Biochemist: The target is an acyl carrier protein from Bacillota: MITDVVKGIIAEVIGHGDPNEVSTSMDFEDDLQMDEDDLVEVLEALEAEYDIDLVNLDYSQFKKVKHLISYLKEIL

The starting nanobody, numbered sequentially along its chain, is: QVQLVESGGGLVRTGGSLRLSCAASGSTSRIKFRKWYRQAPGLQREWIATINSSGRTYYASSVEGRFTGSRENEETVYLYLNNLEPEDTAVYYCEVRLRGTYVPYWGQGTQVTVSS

The predicted pose of the binder on its target:
């Protein structure tokens, strides 16, 4: 469930019409070619979805999609 | 605000080619990406391609290898439709997403009809 929400948000931010093409093993920068503004957009959407605070963290820790998913599973 | 006009649709034979264009006016420097969708009669709207502001493209598997998107400038993107089949018959729409908003802008669509 969390995984599907995260993939859907990433796909929307980068403009890909198929969220299943977002793999949890992908790097935000190297594989998805997201910049910091794109990542912040993903975090803001997740903040709205789950009513949590993400943007104020050291989000440099989230290099891969799975790192973000693992963090969310821990705190939710 | 942006306004969009799709054009370039028409009637072609199987195996034919068309070039669709999506011309935007207004706040075009803020465009994050443009998506192409199509809708055949009685079917749900289908995403087929995205062209972002840097020229990077994504394609649905149903059209990959046959359709090519390109960005001409801030105002205009093209979608090249090659090796067209009757199943590609649809109204083709352009959707624009601006930076800083999730509200999409849509054009009126352009009809593509592929005859056998």
């Amino acid at each position: 469930m969390i995984t599907d929400v995260v993939k859907g948000i990433i796909a929307e931010v980068i403009g890909h019409g198929d969220p299943n093409e977002v793999s949890t093993s992908m790097d935000f920068e190297d594989d998805l070619q997201m910049d910091e503004d794109d990542l912040v957009e993903v975090l803001e959407a997740l903040e709205a979805e789950y009513d949590i605070d993400l943007v104020n963290l050291d989000y440099s820790q989230f290099k891969k999609v799975k790192h973000l998913i693992s963090y969310l599973k821990e705190i939710l | 605000q942006v306004q969009l006009v799709e054009s370039g649709g028409g009637l072609v034979r199987t195996g034919g080619s068309l070039r669709l264009s999506c011309a935007a006016s207004g706040s075009t420097s803020r465009i994050k990406f443009r998506k192409w969708y199509r809708q055949a009669p009685g079917l749900q709207r289908e995403w087929i391609a995205t062209i972002n502001s840097s020229g990077r493209t994504y394609y649905a598997s149903s059209v990959e290898g046959r359709f090519t998107g390109s960005r001409e400038n801030e105002e205009t993107v093209y979608l090249y439709l090659n090796n067209l089949e009757p199943e590609d018959t649809a109204v083709y729409y352009c959707e624009v997403r601006l930076r800083g908003t999730y509200v999409p802008y849509w054009g009126q669509g352009t009809q593509v009809t592929v005859s056998s």

How does it sit?

Structural biologist: All structures and binding changes here are computed, not measured. The nanobody covers the target's helical Glu12, Val13 and Ile14, the following Gly15, His16 and Gly17 loop, and nearby Gln33, Asp38 and Glu41. In CDR1, Lys32 pairs with target Asp38 and Glu41, Lys35 pairs with Glu12, and Phe33 rests on Ile14 and Gly15. Framework Trp47 and CDR2's Thr50 and Tyr58 line the loop, while Arg56 reaches target Gln33. CDR3's Arg97 and Tyr102 meet Glu41.

Biochemist: Is predicted binding worse or better with arginine 56 to aspartate and tyrosine 102 to arginine?

Structural biologist: Worse. The nanobody's Arg56 and Tyr102 were hydrogen-bonded to target Gln33 and Glu41, respectively. The variant has no reliable placement, so neither swap can be singled out, and the starting design remains the current lead.

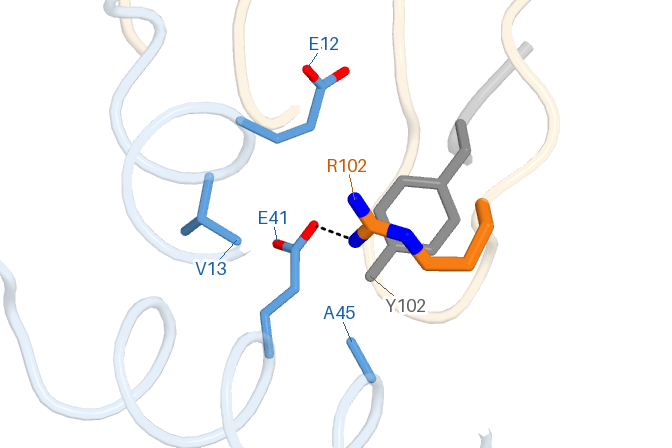
Tyrosine 102 to arginine near target Val13 and Glu41, with old side chains gray, new ones orange and target residues blue. Each close-up shows one of several predicted models, with close polar atoms joined by dashes; only those that persist from model to model count as bonds in the text.

Biochemist: Evaluate arginine 56 to serine, tyrosine 58 to isoleucine and tyrosine 102 to aspartate.

Structural biologist: A worse binder, as modelled, again without a dependable pose. The swaps remove the side chain reaching target Gln33, the ring covering Ile14 through His16, and a partner of Glu41. Any of these could matter.

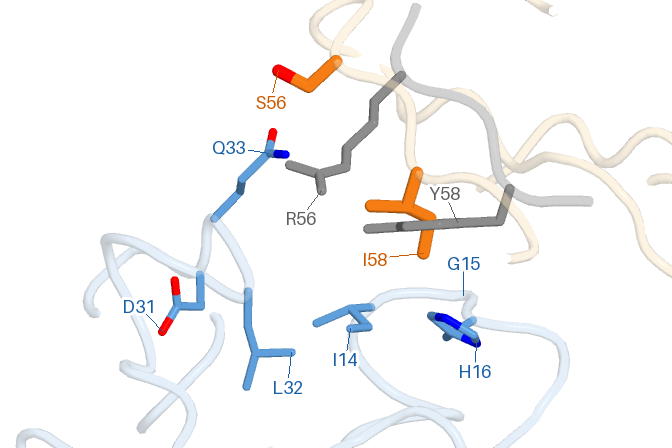
Tyrosine 58 to isoleucine and arginine 56 to serine, near target Ile14, His16 and Gln33.

Biochemist: What's the verdict on phenylalanine 33 to tryptophan, lysine 35 to arginine and glycine 100 to asparagine?

Structural biologist: Favourable: predicted binding improves, and all three carry forward. Trp33 still covers target Ile14 and Gly15 but adds a hydrogen bond to Glu12's backbone, plausibly through its ring NH. Arg35 keeps the Glu12 salt bridge, and position 100 in CDR3 makes no lasting contact either way. Lys32 trades its hydrogen bond to target Val13 for packing, and Tyr102 loses its bond to Glu41. This round cannot apportion the credit.

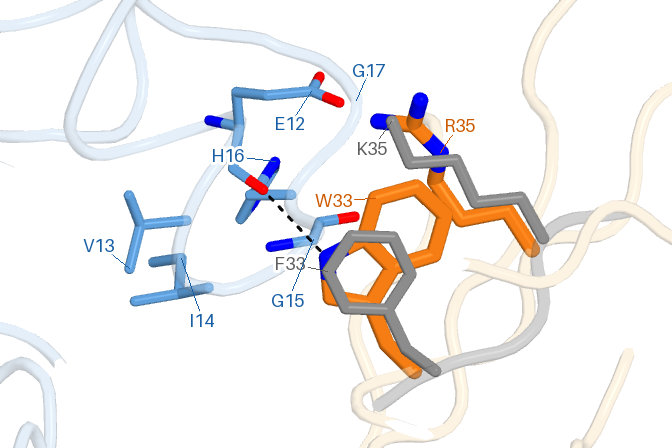
Phenylalanine 33 to tryptophan and lysine 35 to arginine, beside target Glu12 through Gly17.

Biochemist: Is binding expected to be worse or better with tryptophan 33 to valine, arginine 56 to glutamate and tyrosine 58 to glycine?

Structural biologist: Much worse, with no trustworthy pose. Both rings lying on target Ile14 disappear. Arg56, which was hydrogen-bonded to target Gln33 and Asp31's backbone, becomes negative beside an acidic surface. Lost packing and repulsion are both plausible causes.

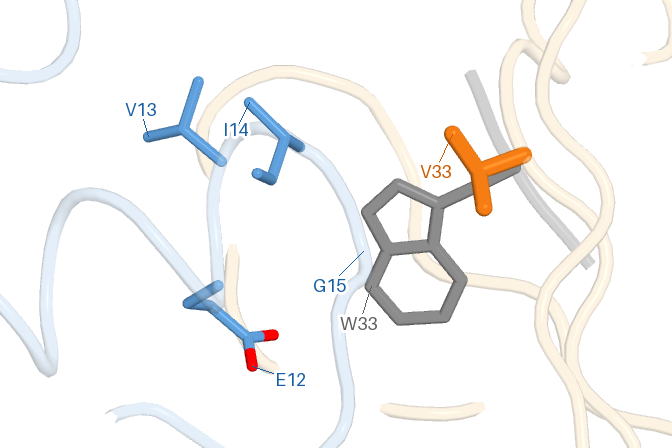
Tryptophan 33 to valine, overlaid on the earlier pose beside target Glu12 through Gly15.

Biochemist: Evaluate arginine 97 to lysine and proline 104 to threonine.

Structural biologist: A better binder by prediction, so both CDR3 swaps join the current lead. Lys97 preserves the salt bridge to target Glu41 but drops arginine's hydrogen bond to Glu12's backbone. Thr104 grazes Glu12, where proline had no stable contact, and Lys32 loses its Glu41 bridge. These contacts don't explain the gain.

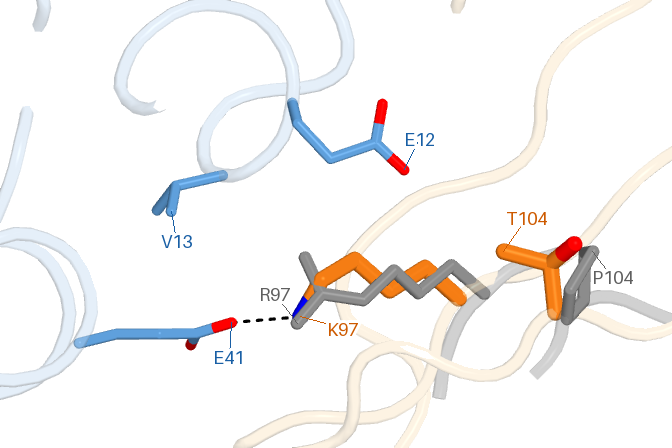
Arginine 97 to lysine and proline 104 to threonine, with target Glu12, Val13 and Glu41.

Biochemist: What's the verdict on asparagine 52 to glutamine?

Structural biologist: Strongly favourable in the model, and it is kept. Asn52, in CDR2, had no consistent contact, whereas Gln52 hydrogen-bonds to target Ile14's backbone. The extra methylene probably brings the amide within reach. Asn100's backbone also gains a bond to target Glu41, while Lys32 stops packing on Val13.

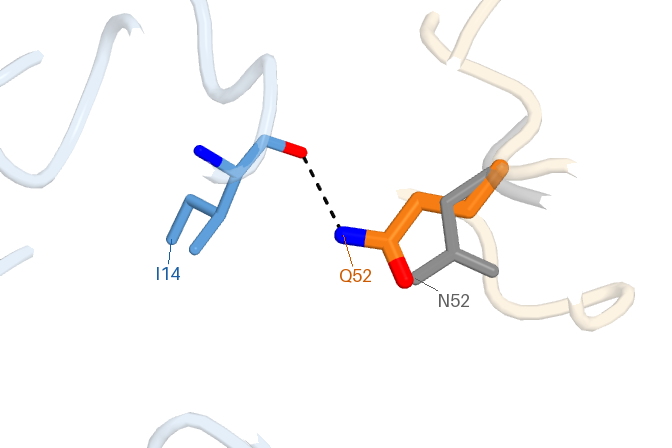
Asparagine 52 to glutamine beside target Ile14.

Biochemist: Is predicted binding worse or better with tryptophan 33 to leucine?

Structural biologist: Far worse. Trp33 by now hydrogen-bonds to the backbones of target Glu12 and Val13 while covering Ile14 and Gly15. Leucine only brushes that patch, and Asn100's bond to Glu41 goes. The nanobody's Lys32 and Lys97 recover earlier contacts, and its Glu95 no longer crowds target Glu12, but that apparently cannot replace a broad ring with a donor.

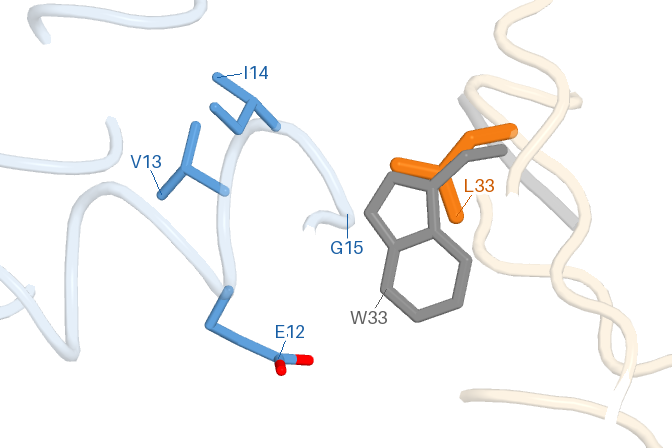
Tryptophan 33 to leucine against target Glu12 through Gly15.

Biochemist: Evaluate tryptophan 33 to phenylalanine.

Structural biologist: A much worse binder, computationally. Phenylalanine keeps the packing on target Ile14 and Gly15 but loses the backbone hydrogen bonds. Asn100 again releases Glu41, while Lys32 regains Val13 and Glu41. This isolates tryptophan's advantage in the current lead: an aromatic ring alone seems insufficient without the indole's NH or greater size.

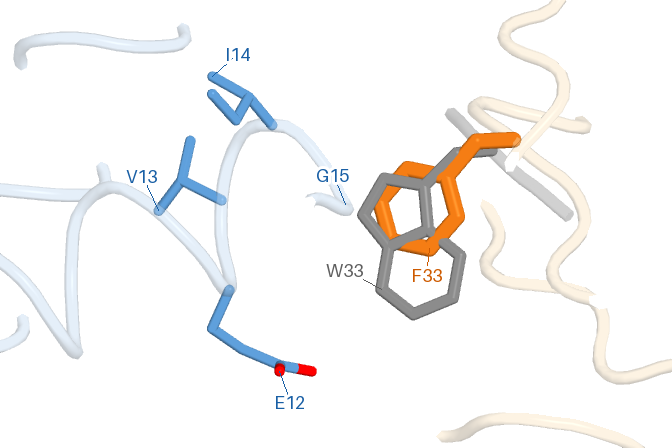
Tryptophan 33 to phenylalanine against target Glu12 through Gly15.

Biochemist: What's the verdict on arginine 35 to asparagine, glutamine 52 to phenylalanine and tyrosine 102 to methionine?

Structural biologist: Very unfavourable, with much weaker predicted binding and an uncertain pose. The swaps remove the charge pairing with target Glu12, the amide bonding to Ile14, and a ring now resting on Ala45. Their effects cannot be separated.

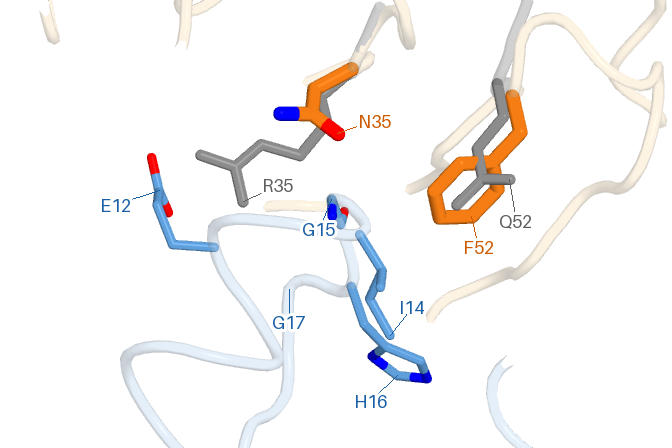
Glutamine 52 to phenylalanine and arginine 35 to asparagine, overlaid on the earlier pose near target Glu12 and Ile14.

Biochemist: Is modelled binding worse or better with tyrosine 58 to threonine?

Structural biologist: Far worse. Tyr58 lies across target Ile14 and His16, while threonine just skims His16. Arg35 gains a hydrogen bond to target Gly15's backbone, but the short side chain probably leaves too much of the loop uncovered.

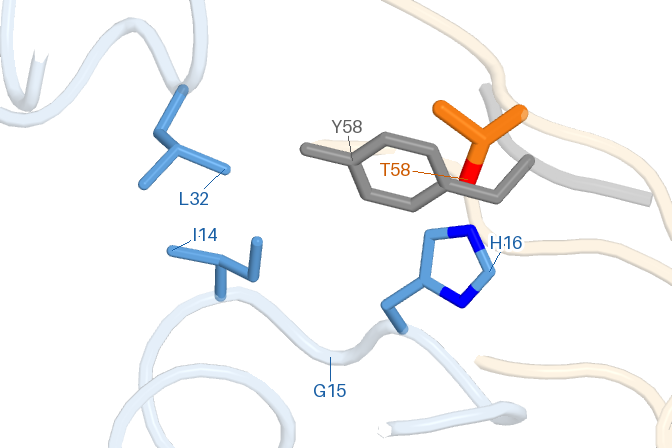
Tyrosine 58 to threonine near target Ile14, His16 and Leu32.

Biochemist: Evaluate glutamine 52 to leucine.

Structural biologist: A much worse binder, by prediction. Leucine makes only glancing contact with target Ile14 and cannot hydrogen-bond to its backbone. Alongside the asparagine result, this suggests the position needs both reach and polarity.

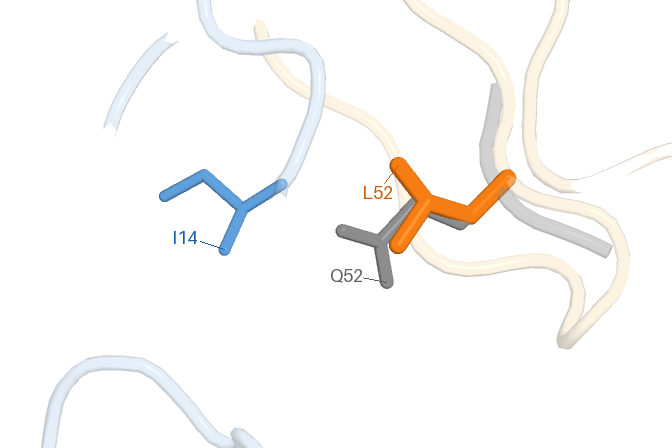
Glutamine 52 to leucine beside target Ile14.

Biochemist: What's the verdict on lysine 32 to arginine?

Structural biologist: Neutral. Predicted binding is about the same, so lysine stays. Both form a salt bridge with target Asp38, suggesting that either long, positive side chain serves.

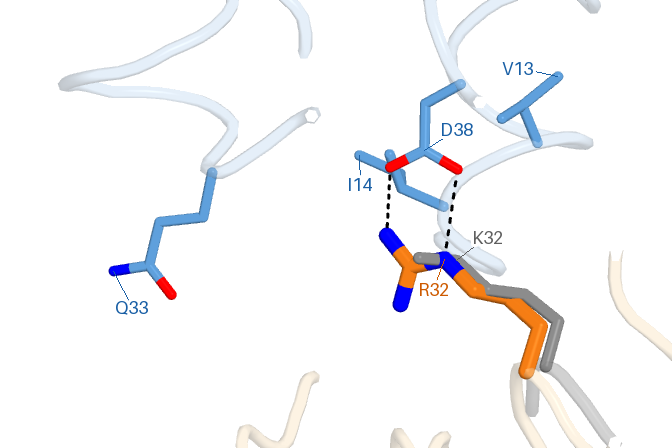
Lysine 32 to arginine, with target Val13, Gln33 and Asp38.

Biochemist: Is predicted binding worse or better with threonine 101 to serine and tyrosine 102 to methionine?

Structural biologist: Better, and both enter the current lead. Thr101 hardly met target Glu41, but Ser101 hydrogen-bonds to it through its own backbone. Where Tyr102 rested on target Ala45, Met102 lies against Glu12, Val13 and Glu41, and Trp33 adds packing on Glu12. A smaller residue beside a flexible hydrophobic one may let CDR3 settle closer, though neither swap is isolated.

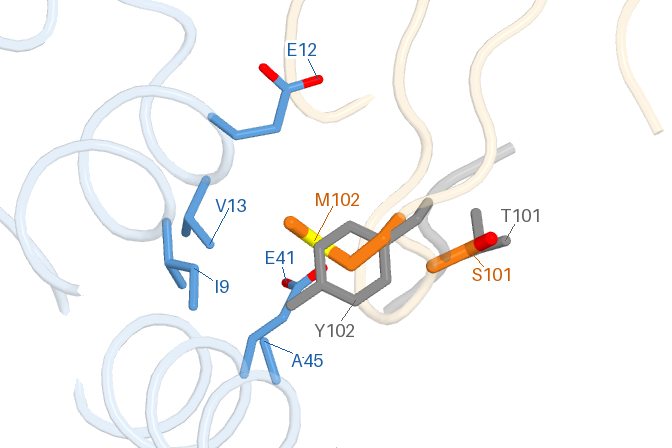
Tyrosine 102 to methionine and threonine 101 to serine, near target Glu12, Val13, Glu41 and Ala45.

Biochemist: Evaluate lysine 32 to isoleucine, tryptophan 33 to alanine and threonine 50 to histidine.

Structural biologist: A far worse binder in the model, with no convincing placement. The charge facing target Asp38 and the ring spanning Glu12 through Gly15 both go. Bulkier histidine also replaces the threonine bonded to Gly15's backbone and might crowd it, but blame can't be assigned.

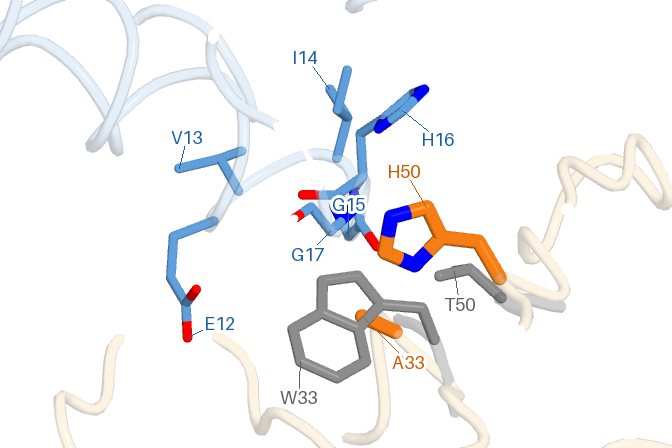
Tryptophan 33 to alanine and threonine 50 to histidine, overlaid on the earlier pose along target Glu12 through Gly17.

Biochemist: What's the verdict on tryptophan 33 to phenylalanine with tyrosine 58 to phenylalanine?

Structural biologist: Very unfavourable for predicted binding. Phe58 preserves tyrosine's packing on target Ile14 through His16. Phe33 loses the backbone hydrogen bonds and the packing on Glu12; Met102 also leaves Glu12, and Asn100 releases Glu41, although Lys32 regains contacts. Since Phe33 alone was already costly, it is the likelier cause, leaving the value of Tyr58's hydroxyl unresolved.

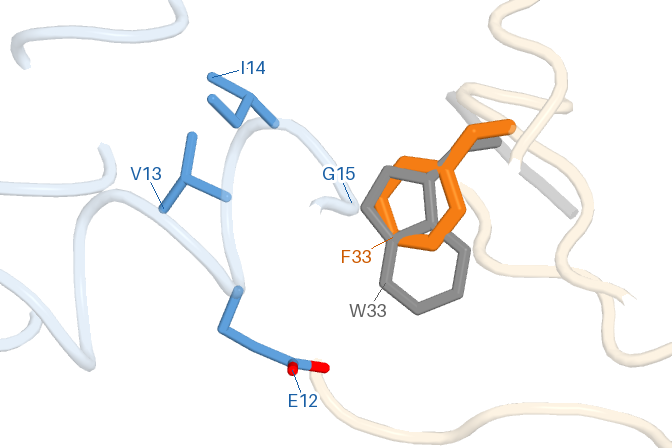
Tryptophan 33 to phenylalanine beside target Glu12 through Gly15.

Biochemist: Is binding expected to be worse or better with lysine 32 to glycine and serine 101 to asparagine?

Structural biologist: Much worse, and the pose is unresolved. Glycine cannot bridge to target Asp38. Ser101 held Glu41 through its backbone, which asparagine could also do in principle, so I suspect the lost charge, without being able to separate the swaps.

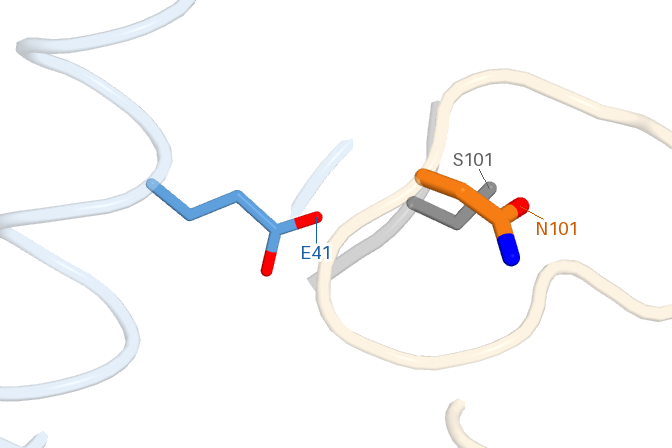
Serine 101 to asparagine, overlaid on the earlier pose near target Glu41.

Biochemist: Evaluate lysine 97 to proline.

Structural biologist: A far worse binder, as computed. The salt bridge from position 97 to target Glu41 vanishes and the nanobody shifts. Lys32 switches from Asp38 to Glu41, and Trp33 loses Glu12 while packing on Val13. Besides removing a charge, proline may distort the base of CDR3.

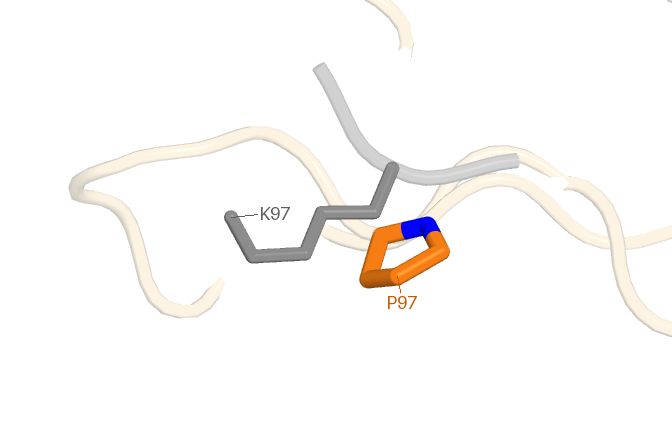
Lysine 97 to proline, with the old binder overlaid on the new pose and no target residue near enough to draw.

Biochemist: What's the verdict on methionine 102 to aspartate?

Structural biologist: Strongly unfavourable, with much weaker binding predicted. Methionine's packing on target Glu12, Val13 and Glu41 disappears, aspartate finds no lasting partner, and Asn100 loses its bond to Glu41. A short, negative side chain probably both underfills the site and repels the glutamates.

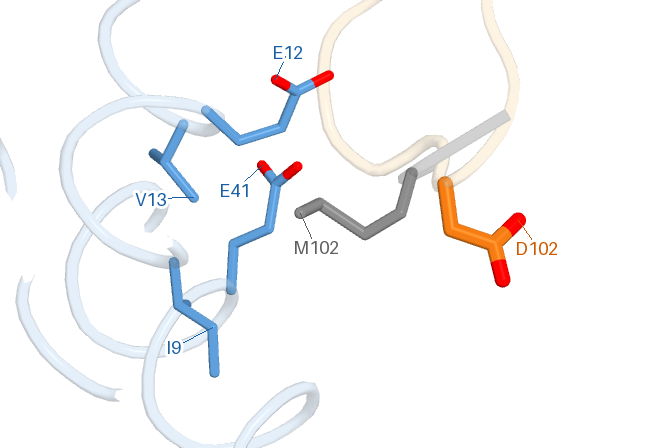
Methionine 102 to aspartate, with target Ile9, Glu12, Val13 and Glu41.

Biochemist: Which design comes out best overall?

Structural biologist: The one from round thirteen, with a confidently modelled interface and far better predicted binding than the start: QVQLVESGGGLVRTGGSLRLSCAASGSTSRIKWRRWYRQAPGLQREWIATIQSSGRTYYASSVEGRFTGSRENEETVYLYLNNLEPEDTAVYYCEVKLRNSMVTYWGQGTQVTVSS

It carries Trp33, Arg35, Gln52, Lys97, Asn100, Ser101, Met102 and Thr104.

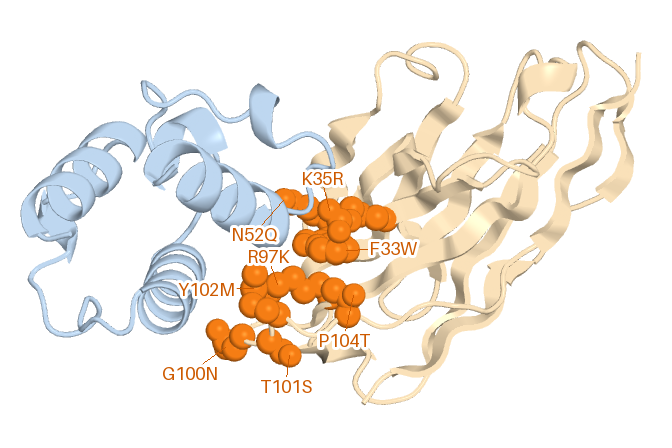
The final complex, target pale blue and nanobody pale orange, with side chains that differ from the start as orange spheres.

Biochemist: So what does this target want from a binder?

Structural biologist: The predictions favour positive side chains facing its acids: lysine or arginine at nanobody position 32 for Asp38, Arg35 for Glu12, and Lys97 for Glu41, which also bonds to the backbones of Asn100 and Ser101. They favour hydrogen bonds to the target's exposed backbone from Glu12 through Gly15, supplied by Trp33, Gln52 and Thr50. Packing completes the interface, with Trp47 and an aromatic ring at 58 over the loop, Arg56 against target Gln33, and Met102 against Val13 and the flanking glutamates.

The clearest things to avoid, according to the single swaps, are leucine or phenylalanine at 33, a short or nonpolar residue at 52, a small one at 58, proline at 97, and a negative charge at 102.